# Side-chain preferences of a nanobody against the hydrolase OB0413

The starting design is a 123-residue nanobody (VHH) that sits against a largely helical surface of OB0413, a putative metal-dependent hydrolase from Oceanobacillus iheyensis. All structures and binding effects described here are computed, and none is measured.

Target sequence: MDVRFPIGKLQVPEKVTIEDIHEWLKQIETYTNRLGETVNSLNDEELSKTYREGSWDIRQLVHHIADSQLNMYQRLKLALTDESPTVPAFDQEKWAIQPDTNLPVETSIKMLEGINERIVSLGYRLTEEQLDQSFVHQINGEISVASKVAKLAWHEEHHLAHIKIALSNNSGS

Starting design: QLQLQESGPGLVKPSETLSLTCTVSGGSISSGSYHWSWIRQPPGKGLEWIGHIYYRGSTFYNPSLENRVTISVDTSKNQFSLKLSSVTAADTAVYYCAREGWSMPRGFSFDYRGQGTLVTVSS

Co-folded model of the target and the binder:
């Protein structure tokens, strides 16, 4: 198993259906509670564990999940409200070392509660035509609403898998 | 220990509405980590997923049934229910309620299921 991609890389179907969207929203709908059950009782020593040498620790991972959901949610709404708007790249490595990442993981769990509920509500109301709307990422090019919903679901599960690997690693950090 | 129990009439006339309730005990239906699902097994056939509900009320239904299905939740009674309208003999089945969770590598799965209740559609 490649611990960098414990659930594999994101694979988006060539033709995304409303049913595919609903399956991804179903994952997002329960995610914040599943993450909270995993991390809310961890002490500082546990939160400092890593899933591999040189990786982010669990505290950084939780805050990164919230930062990423916030950025991707904004891009989703921009794609739906504007004509293929250009969005800036964000440097996740630099974001992960900002001082606010030293806060309790509960702060990011609270962020995710609101953000994921908004994503799910918006997503269940998407039409087939809206799935093809897009934004333009400064580095990665054009990204569709459909692809972004897939990424929203996958990215959260991807990092929850990292957290679980770090917790199962009694001697590794 | 979490338990799920189906209840409702075992005999329904054609064209009427099938109505079942699932009572959850030993745990809370208001858990944000799970969905609450209805599945059925017609005689001699495999399991068919009907749909699910999240405790806040959002639903997702099997597309082949969605125009006839309503799933609802009553968190104050720790219950969720199924209504299937305009039934025919093809709707005769054992109906189960279940708790649905997500985990890797399995994906979605039912970790607790009721014993099931036979509903016969007959004149």
């Amino acid at each position: 198993m490649d611990v960098r991609f414990p659930i594999g890389k994101l694979q988006v179907p060539e033709k995304v259906t409303i049913e595919d969207i609903h399956e991804w929203l179903k994952q997002i709908e329960t995610y914040t509670n599943r993450l909270g059950e995993t991390v809310n009782s961890l002490n500082d020593e546990e939160l400092s564990k890593t899933y591999r040498e040189g990786s982010w620790d669990i505290r950084q991972l939780v805050h990164h999940i919230a930062d990423s959901q916030l950025n991707m949610y904004q891009r989703l709404k921009l794609a739906l409200t504007d004509e293929s708007p250009t969005v800036p790249a964000f440097d996740q490595e630099k974001w992960a070392i900002q001082p606010d990442t030293n806060l309790p993981v509960e702060t990011s769990i609270k962020m995710l509660e609101g953000i994921n509920e908004r994503i799910v509500s918006l997503g269940y109301r998407l039409t087939e035509e809206q799935l093809d709307q897009s934004f333009v990422h400064q580095i990665n090019g054009e990204i569709s609403v459909a692809s972004k919903v897939a990424k929203l679901a996958w990215h959260e599960e991807h990092h929850l898998a990292h957290i679980k690997i770090a917790l199962s690693n009694n001697s590794g950090s | 220990q979490l338990q799920l129990q189906e209840s409702g009439p075992g005999l329904v006339k054609p064209s009427e509405t099938l109505s079942l309730t699932c009572t959850v005990s030993g745990g809370s239906i208001s858990s944000g980590s799970y969905h609450w699902s209805w599945i059925r097994q017609p005689p001699g056939k495999g399991l068919e997923w009907i749909g699910h509900i999240y405790y806040r009320g959002s639903t997702f239904y099997n597309p082949s049934l969605e125009n006839r299905v309503t799933i609802s939740v009553d968190t104050s009674k720790n219950q969720f229910s199924l209504k299937l309208s305009s039934v025919t003999a093809a709707d005769t089945a054992v109906y189960y309620c279940a708790r649905e969770g997500w985990s890797m590598p399995r994906g979605f799965s039912f970790d607790y299921r009721g014993q099931g209740t036979l509903v016969t559609v007959s004149s």

Residues are numbered sequentially along each chain, not by an antibody scheme. In CDR1, the binder's S33 hydrogen-bonds to target E37, while H35 rests against target K26 and hydrogen-bonds to E29. In CDR2, H52 also meets K26, Y54 and S58 hydrogen-bond to E29, R56 forms a salt bridge with target E117, and F60 lies against target H22. In CDR3, E100 pairs with the charge of K26, W102 spans target Q27, R34 and E157, M104 reaches target I7, and F108 covers K26 and Q27.

## 1. F60->N

The predicted binding outcome for F60->N, compared with the starting design, is a wash. The phenylalanine in CDR2 leans on target H22, whereas asparagine meets target K26 and Y124 and hydrogen-bonds to the latter. The salt bridge from binder E100 to K26 also disappears, so gains and losses may roughly cancel. The starting design is retained.

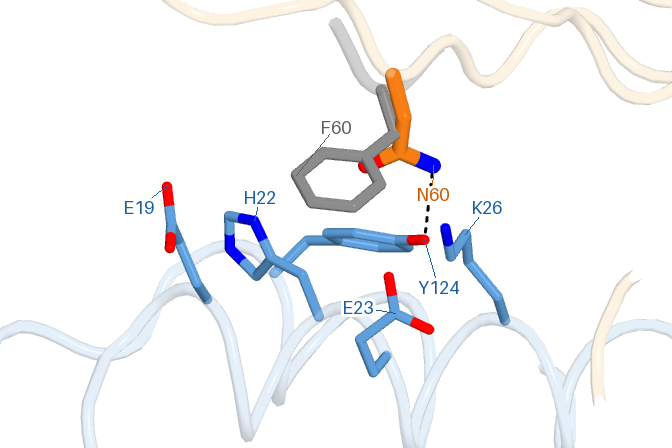
F60->N near target E19, H22, E23, K26 and Y124, with the old side chain in gray, the new one in orange and target residues in blue. In every panel, a dashed line is a polar contact in that particular model; the text goes by what most predictions agree on, which may be fewer bonds.

## 2. F60->V

Modelling F60->V suggests poorer binding to the target. Valine gives up target H22 and touches only Y124, probably because its short, branched side chain covers little of this patch and offers no compensating hydrogen bond. New contacts from binder P63 to target E19 and from binder M104 to target A161 do not make up the difference, and F60 stays.

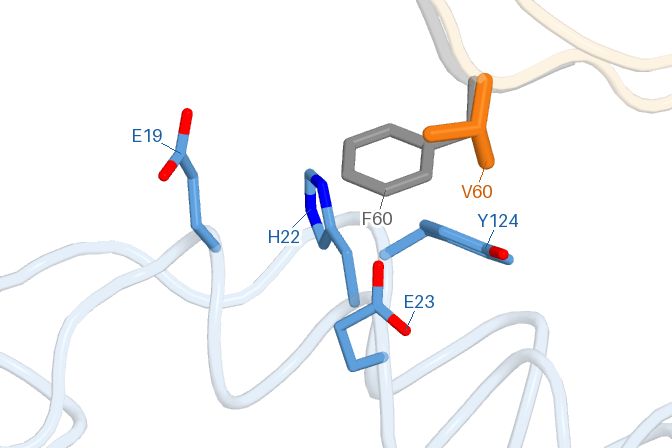
F60->V beside target E19, H22, E23 and Y124.

## 3. F108->Y

Adding F108->Y to the binder is expected to make binding weaker. This CDR3 ring keeps its contact with target K26 and gains a hydrogen bond to the backbone of target E23, but leaves Q27. Binder F60 also picks up E23 and K26. Accommodating the hydroxyl may draw the ring out of a better position, and the mutation is dropped.

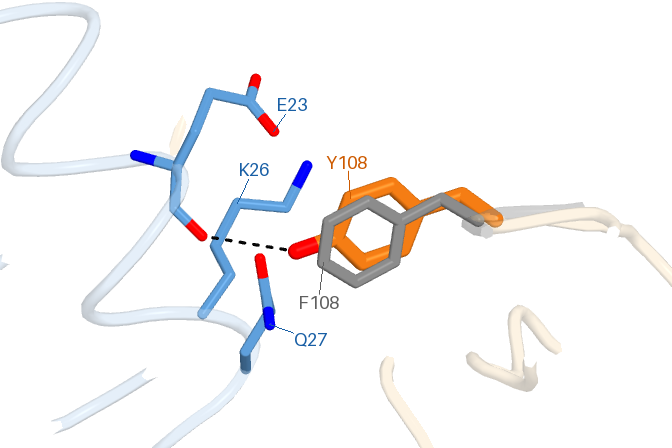
F108->Y with target E23, K26 and Q27.

## 4. F60->L

In the F60->L variant, the binder's predicted hold on the target is stronger. Leucine preserves the contact that phenylalanine makes with target H22 and adds K26 and Y124. Longer than valine and more adaptable than an aromatic ring, it seems to fit well among these helical side chains. This becomes the best design so far.

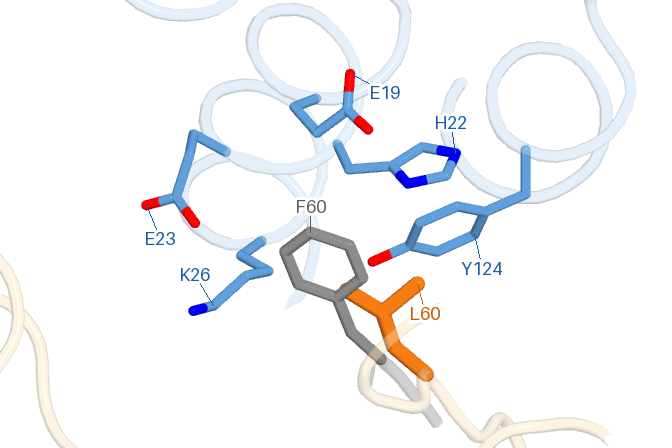
F60->L among target E19, H22, E23, K26 and Y124.

## 5. M104->L

M104->L, applied to this binder, yields predicted binding about equivalent to that of the best design so far. Both side chains extend from CDR3 to I7 in a target loop, and the backbone of binder S31 gains a hydrogen bond to target N33. One medium-sized nonpolar residue apparently serves as well as the other, and M104 is retained.

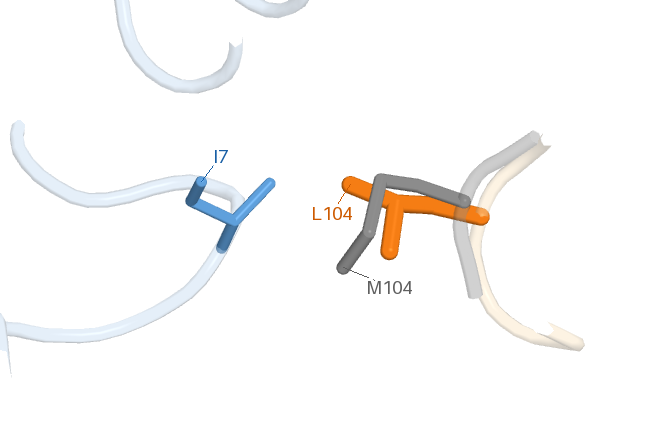
M104->L next to target I7.

## 6. L60->Y

With L60->Y, the binder is predicted to bind the target less avidly. Tyrosine still meets target H22 and Y124 but loses K26, and binder F108 loses a contact with target E23 that it makes in the leucine design. The bulky ring may fit less well, at a cost that a new salt bridge from binder R56 to target E113 does not repay. L60 is kept.

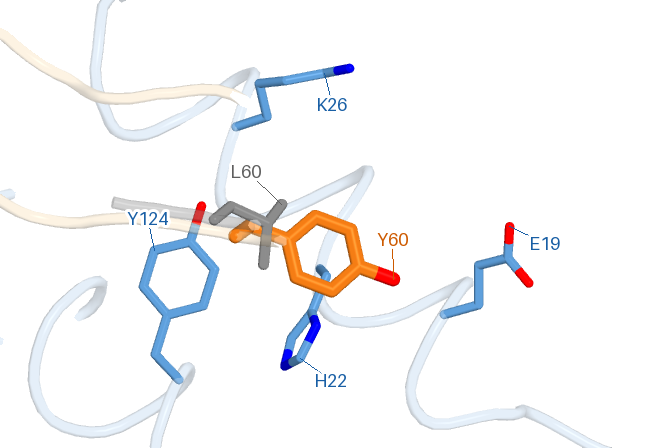
L60->Y beside target E19, H22, K26 and Y124.

## 7. M104->F

Against the best design so far, the computed binding outcome for M104->F is a gain. Target I7 is the partner both before and after, so the contacts alone do not explain the result. A broad, rigid ring may cover the isoleucine more effectively than methionine or leucine can. The mutation is carried forward, giving F60->L/M104->F.

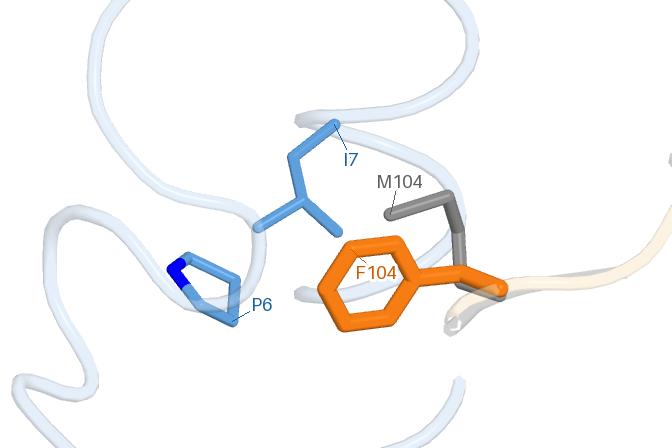
M104->F with target P6 and I7.

## 8. H35->W

Modelling H35->W suggests much poorer binding to the target. Like histidine at this CDR1 position, tryptophan lies against target K26 and hydrogen-bonds to E29. It also reaches target T30, which binder Y54 no longer touches. These contacts do not account for so large a loss, though the fused rings may be too wide for the site. H35 stays.

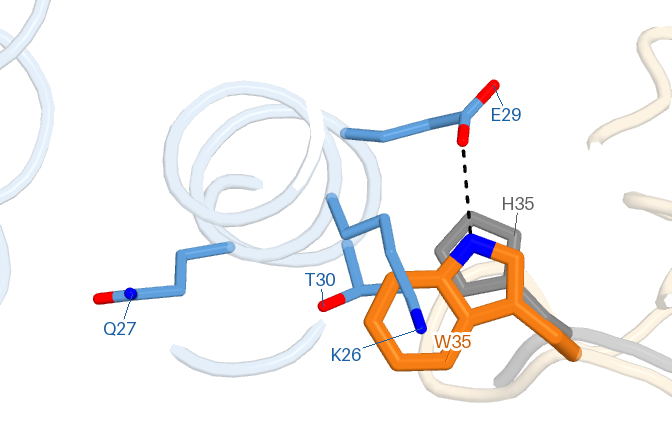
H35->W near target K26, Q27, E29 and T30.

## 9. F108->R

Adding F108->R is expected to make binding far weaker. In the best design so far, phenylalanine lies across target E23, K26 and Q27. With arginine, the binder cannot be placed reliably on the target, so no new contacts can be trusted. Removing the ring and bringing a positive charge near K26 are plausible causes, and the mutation is discarded.

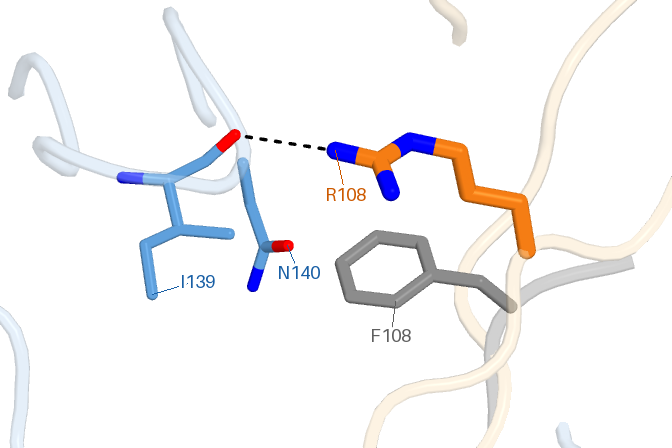
F108->R, with the old binder laid onto the new pose and target I139 and N140 drawn.

## 10. H35->N

In the H35->N variant, the binder's modelled hold on the target is much weaker. Asparagine hydrogen-bonds to target K26, giving up histidine's packing against that lysine and its bond to E29. Binder S58 gains contacts with target K26 and Y124, but binder L60 leaves H22 and K26, and the E100 salt bridge breaks. The small amide appears to unsettle the network around the lysine, and it is not kept.

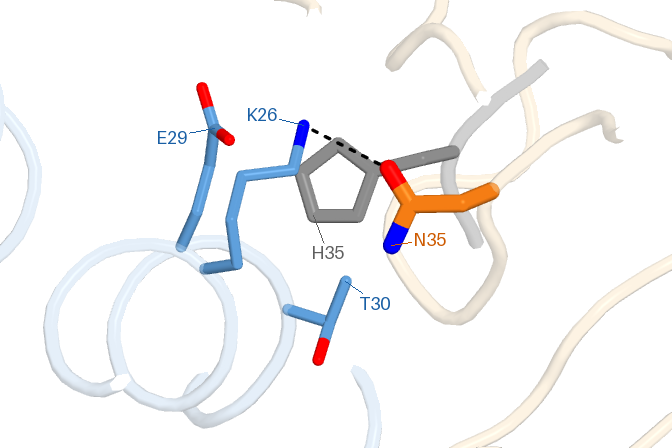
H35->N with target K26, E29 and T30.

## 11. H35->Y

H35->Y, applied to the best design so far, is predicted to yield a tighter binder. Tyrosine retains the contact with target K26 and the hydrogen bond to E29, and now also lies against E29 and T30. Elsewhere, binder Y54 loses target T30, L60 loses K26 and F108 loses E23. A single ring tipped with a hydroxyl may fill the site better than histidine without the width of tryptophan. The mutation is carried forward.

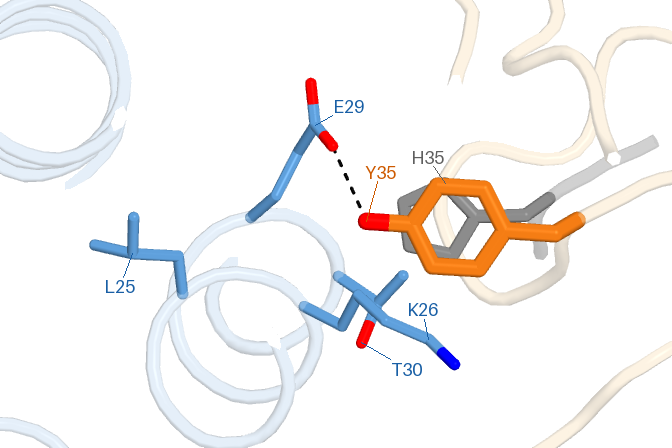
H35->Y among target L25, K26, E29 and T30.

## 12. Y54->H

With Y54->H, the binder is expected to bind the target far less avidly. Histidine at this CDR2 position still touches target E29 but lacks tyrosine's hydrogen bond to its backbone. The shorter side chain probably cannot reach, which suggests that this bond is an important anchor. Added contacts from binder S33 to target R34 and from binder L60 to K26 do not compensate, so Y54 stays.

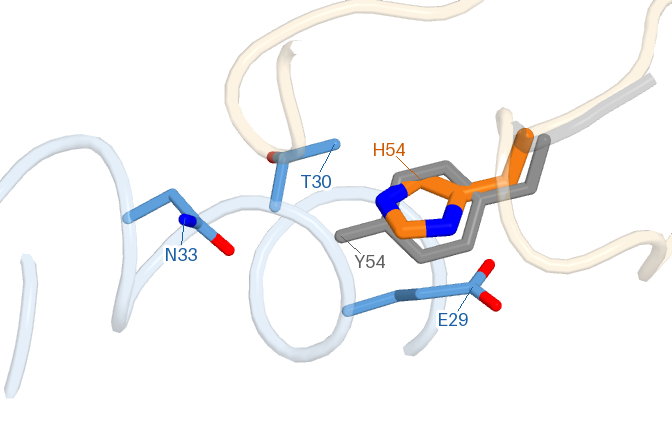
Y54->H beside target E29, T30 and N33.

## 13. W102->H

The predicted binding outcome for W102->H, relative to the best design so far, is a loss. Tryptophan stretches from CDR3 across target Q27, R34 and E157, whereas histidine reaches only R34. Binder P105 and R106 gain contacts with target I7, as does L60 with target Y124, but these seem a poor replacement for the broad indole surface. W102 is retained.

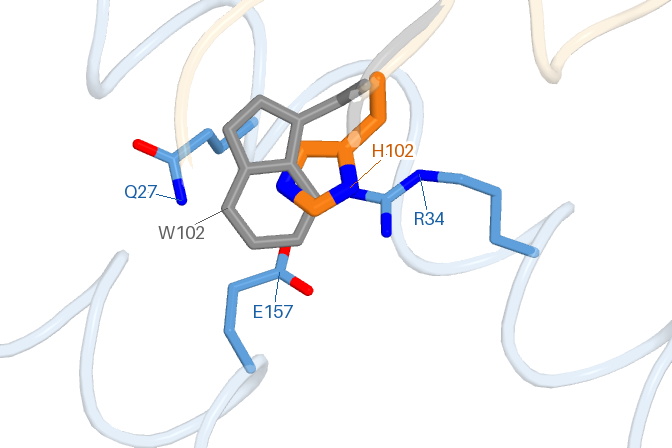
W102->H with target Q27, R34 and E157.

## 14. F108->I

Modelling F108->I suggests far poorer binding to the target. Where phenylalanine rests against target K26 and Q27, isoleucine only grazes E23 and K26. Binder Y35 also loses its packing against target E29, although L60 regains K26 and W102 hydrogen-bonds to Q27. Nonpolar character alone appears insufficient without the reach and flat face of the ring, and the mutation is dropped.

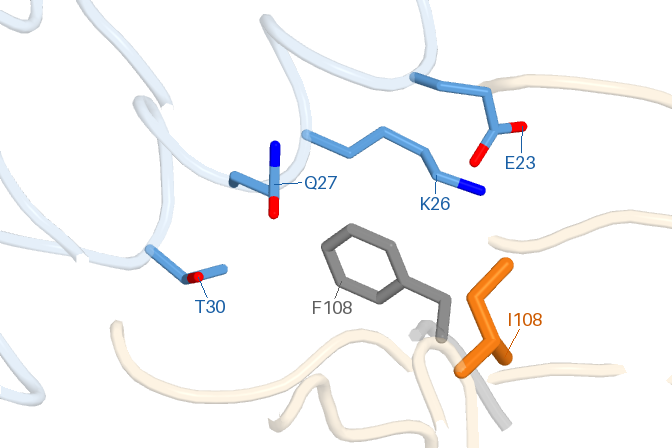
F108->I near target E23, K26, Q27 and T30.

## The final design and the target's preferences

The best design overall is H35->Y/F60->L/M104->F. It is predicted to bind far better than the starting design, and its interface is modelled with confidence.

Final design: QLQLQESGPGLVKPSETLSLTCTVSGGSISSGSYYWSWIRQPPGKGLEWIGHIYYRGSTLYNPSLENRVTISVDTSKNQFSLKLSSVTAADTAVYYCAREGWSFPRGFSFDYRGQGTLVTVSS

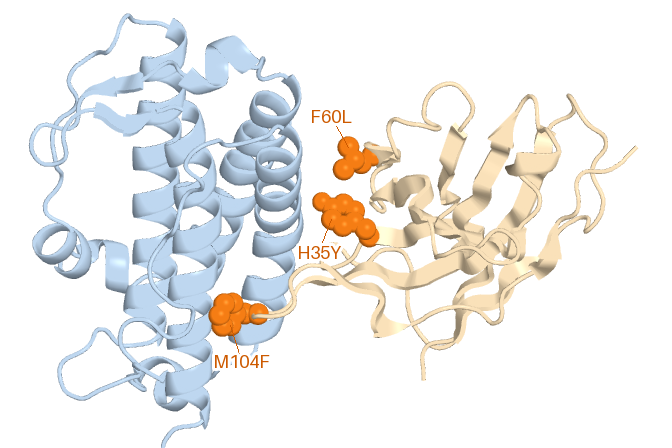
The whole final complex, with the target in pale blue, the binder in pale orange and the side chains of H35->Y/F60->L/M104->F as orange spheres.

The predictions favor a binder that surrounds target K26 and offers hydrogen bonds to target E29. The rings of binder Y35, H52 and F108 lie against the lysine while E100 pairs with its charge, and Y35, S58 and Y54 bond to the glutamate, the last through the target backbone. Binder S33 and R56 add polar links to target E37 and E117, respectively.

Shape appears to matter as much as chemical class. The favored binder residues are tyrosine at 35 and 54, leucine at 60 against target H22, tryptophan at 102 across target Q27, R34 and E157, and phenylalanine both at 104, against target I7, and at 108.

The largest predicted penalties come from tryptophan or asparagine at 35, histidine at 54, and arginine or isoleucine at 108. Valine or tyrosine at 60, histidine at 102 and tyrosine at 108 cost less, but the predictions also weigh against them.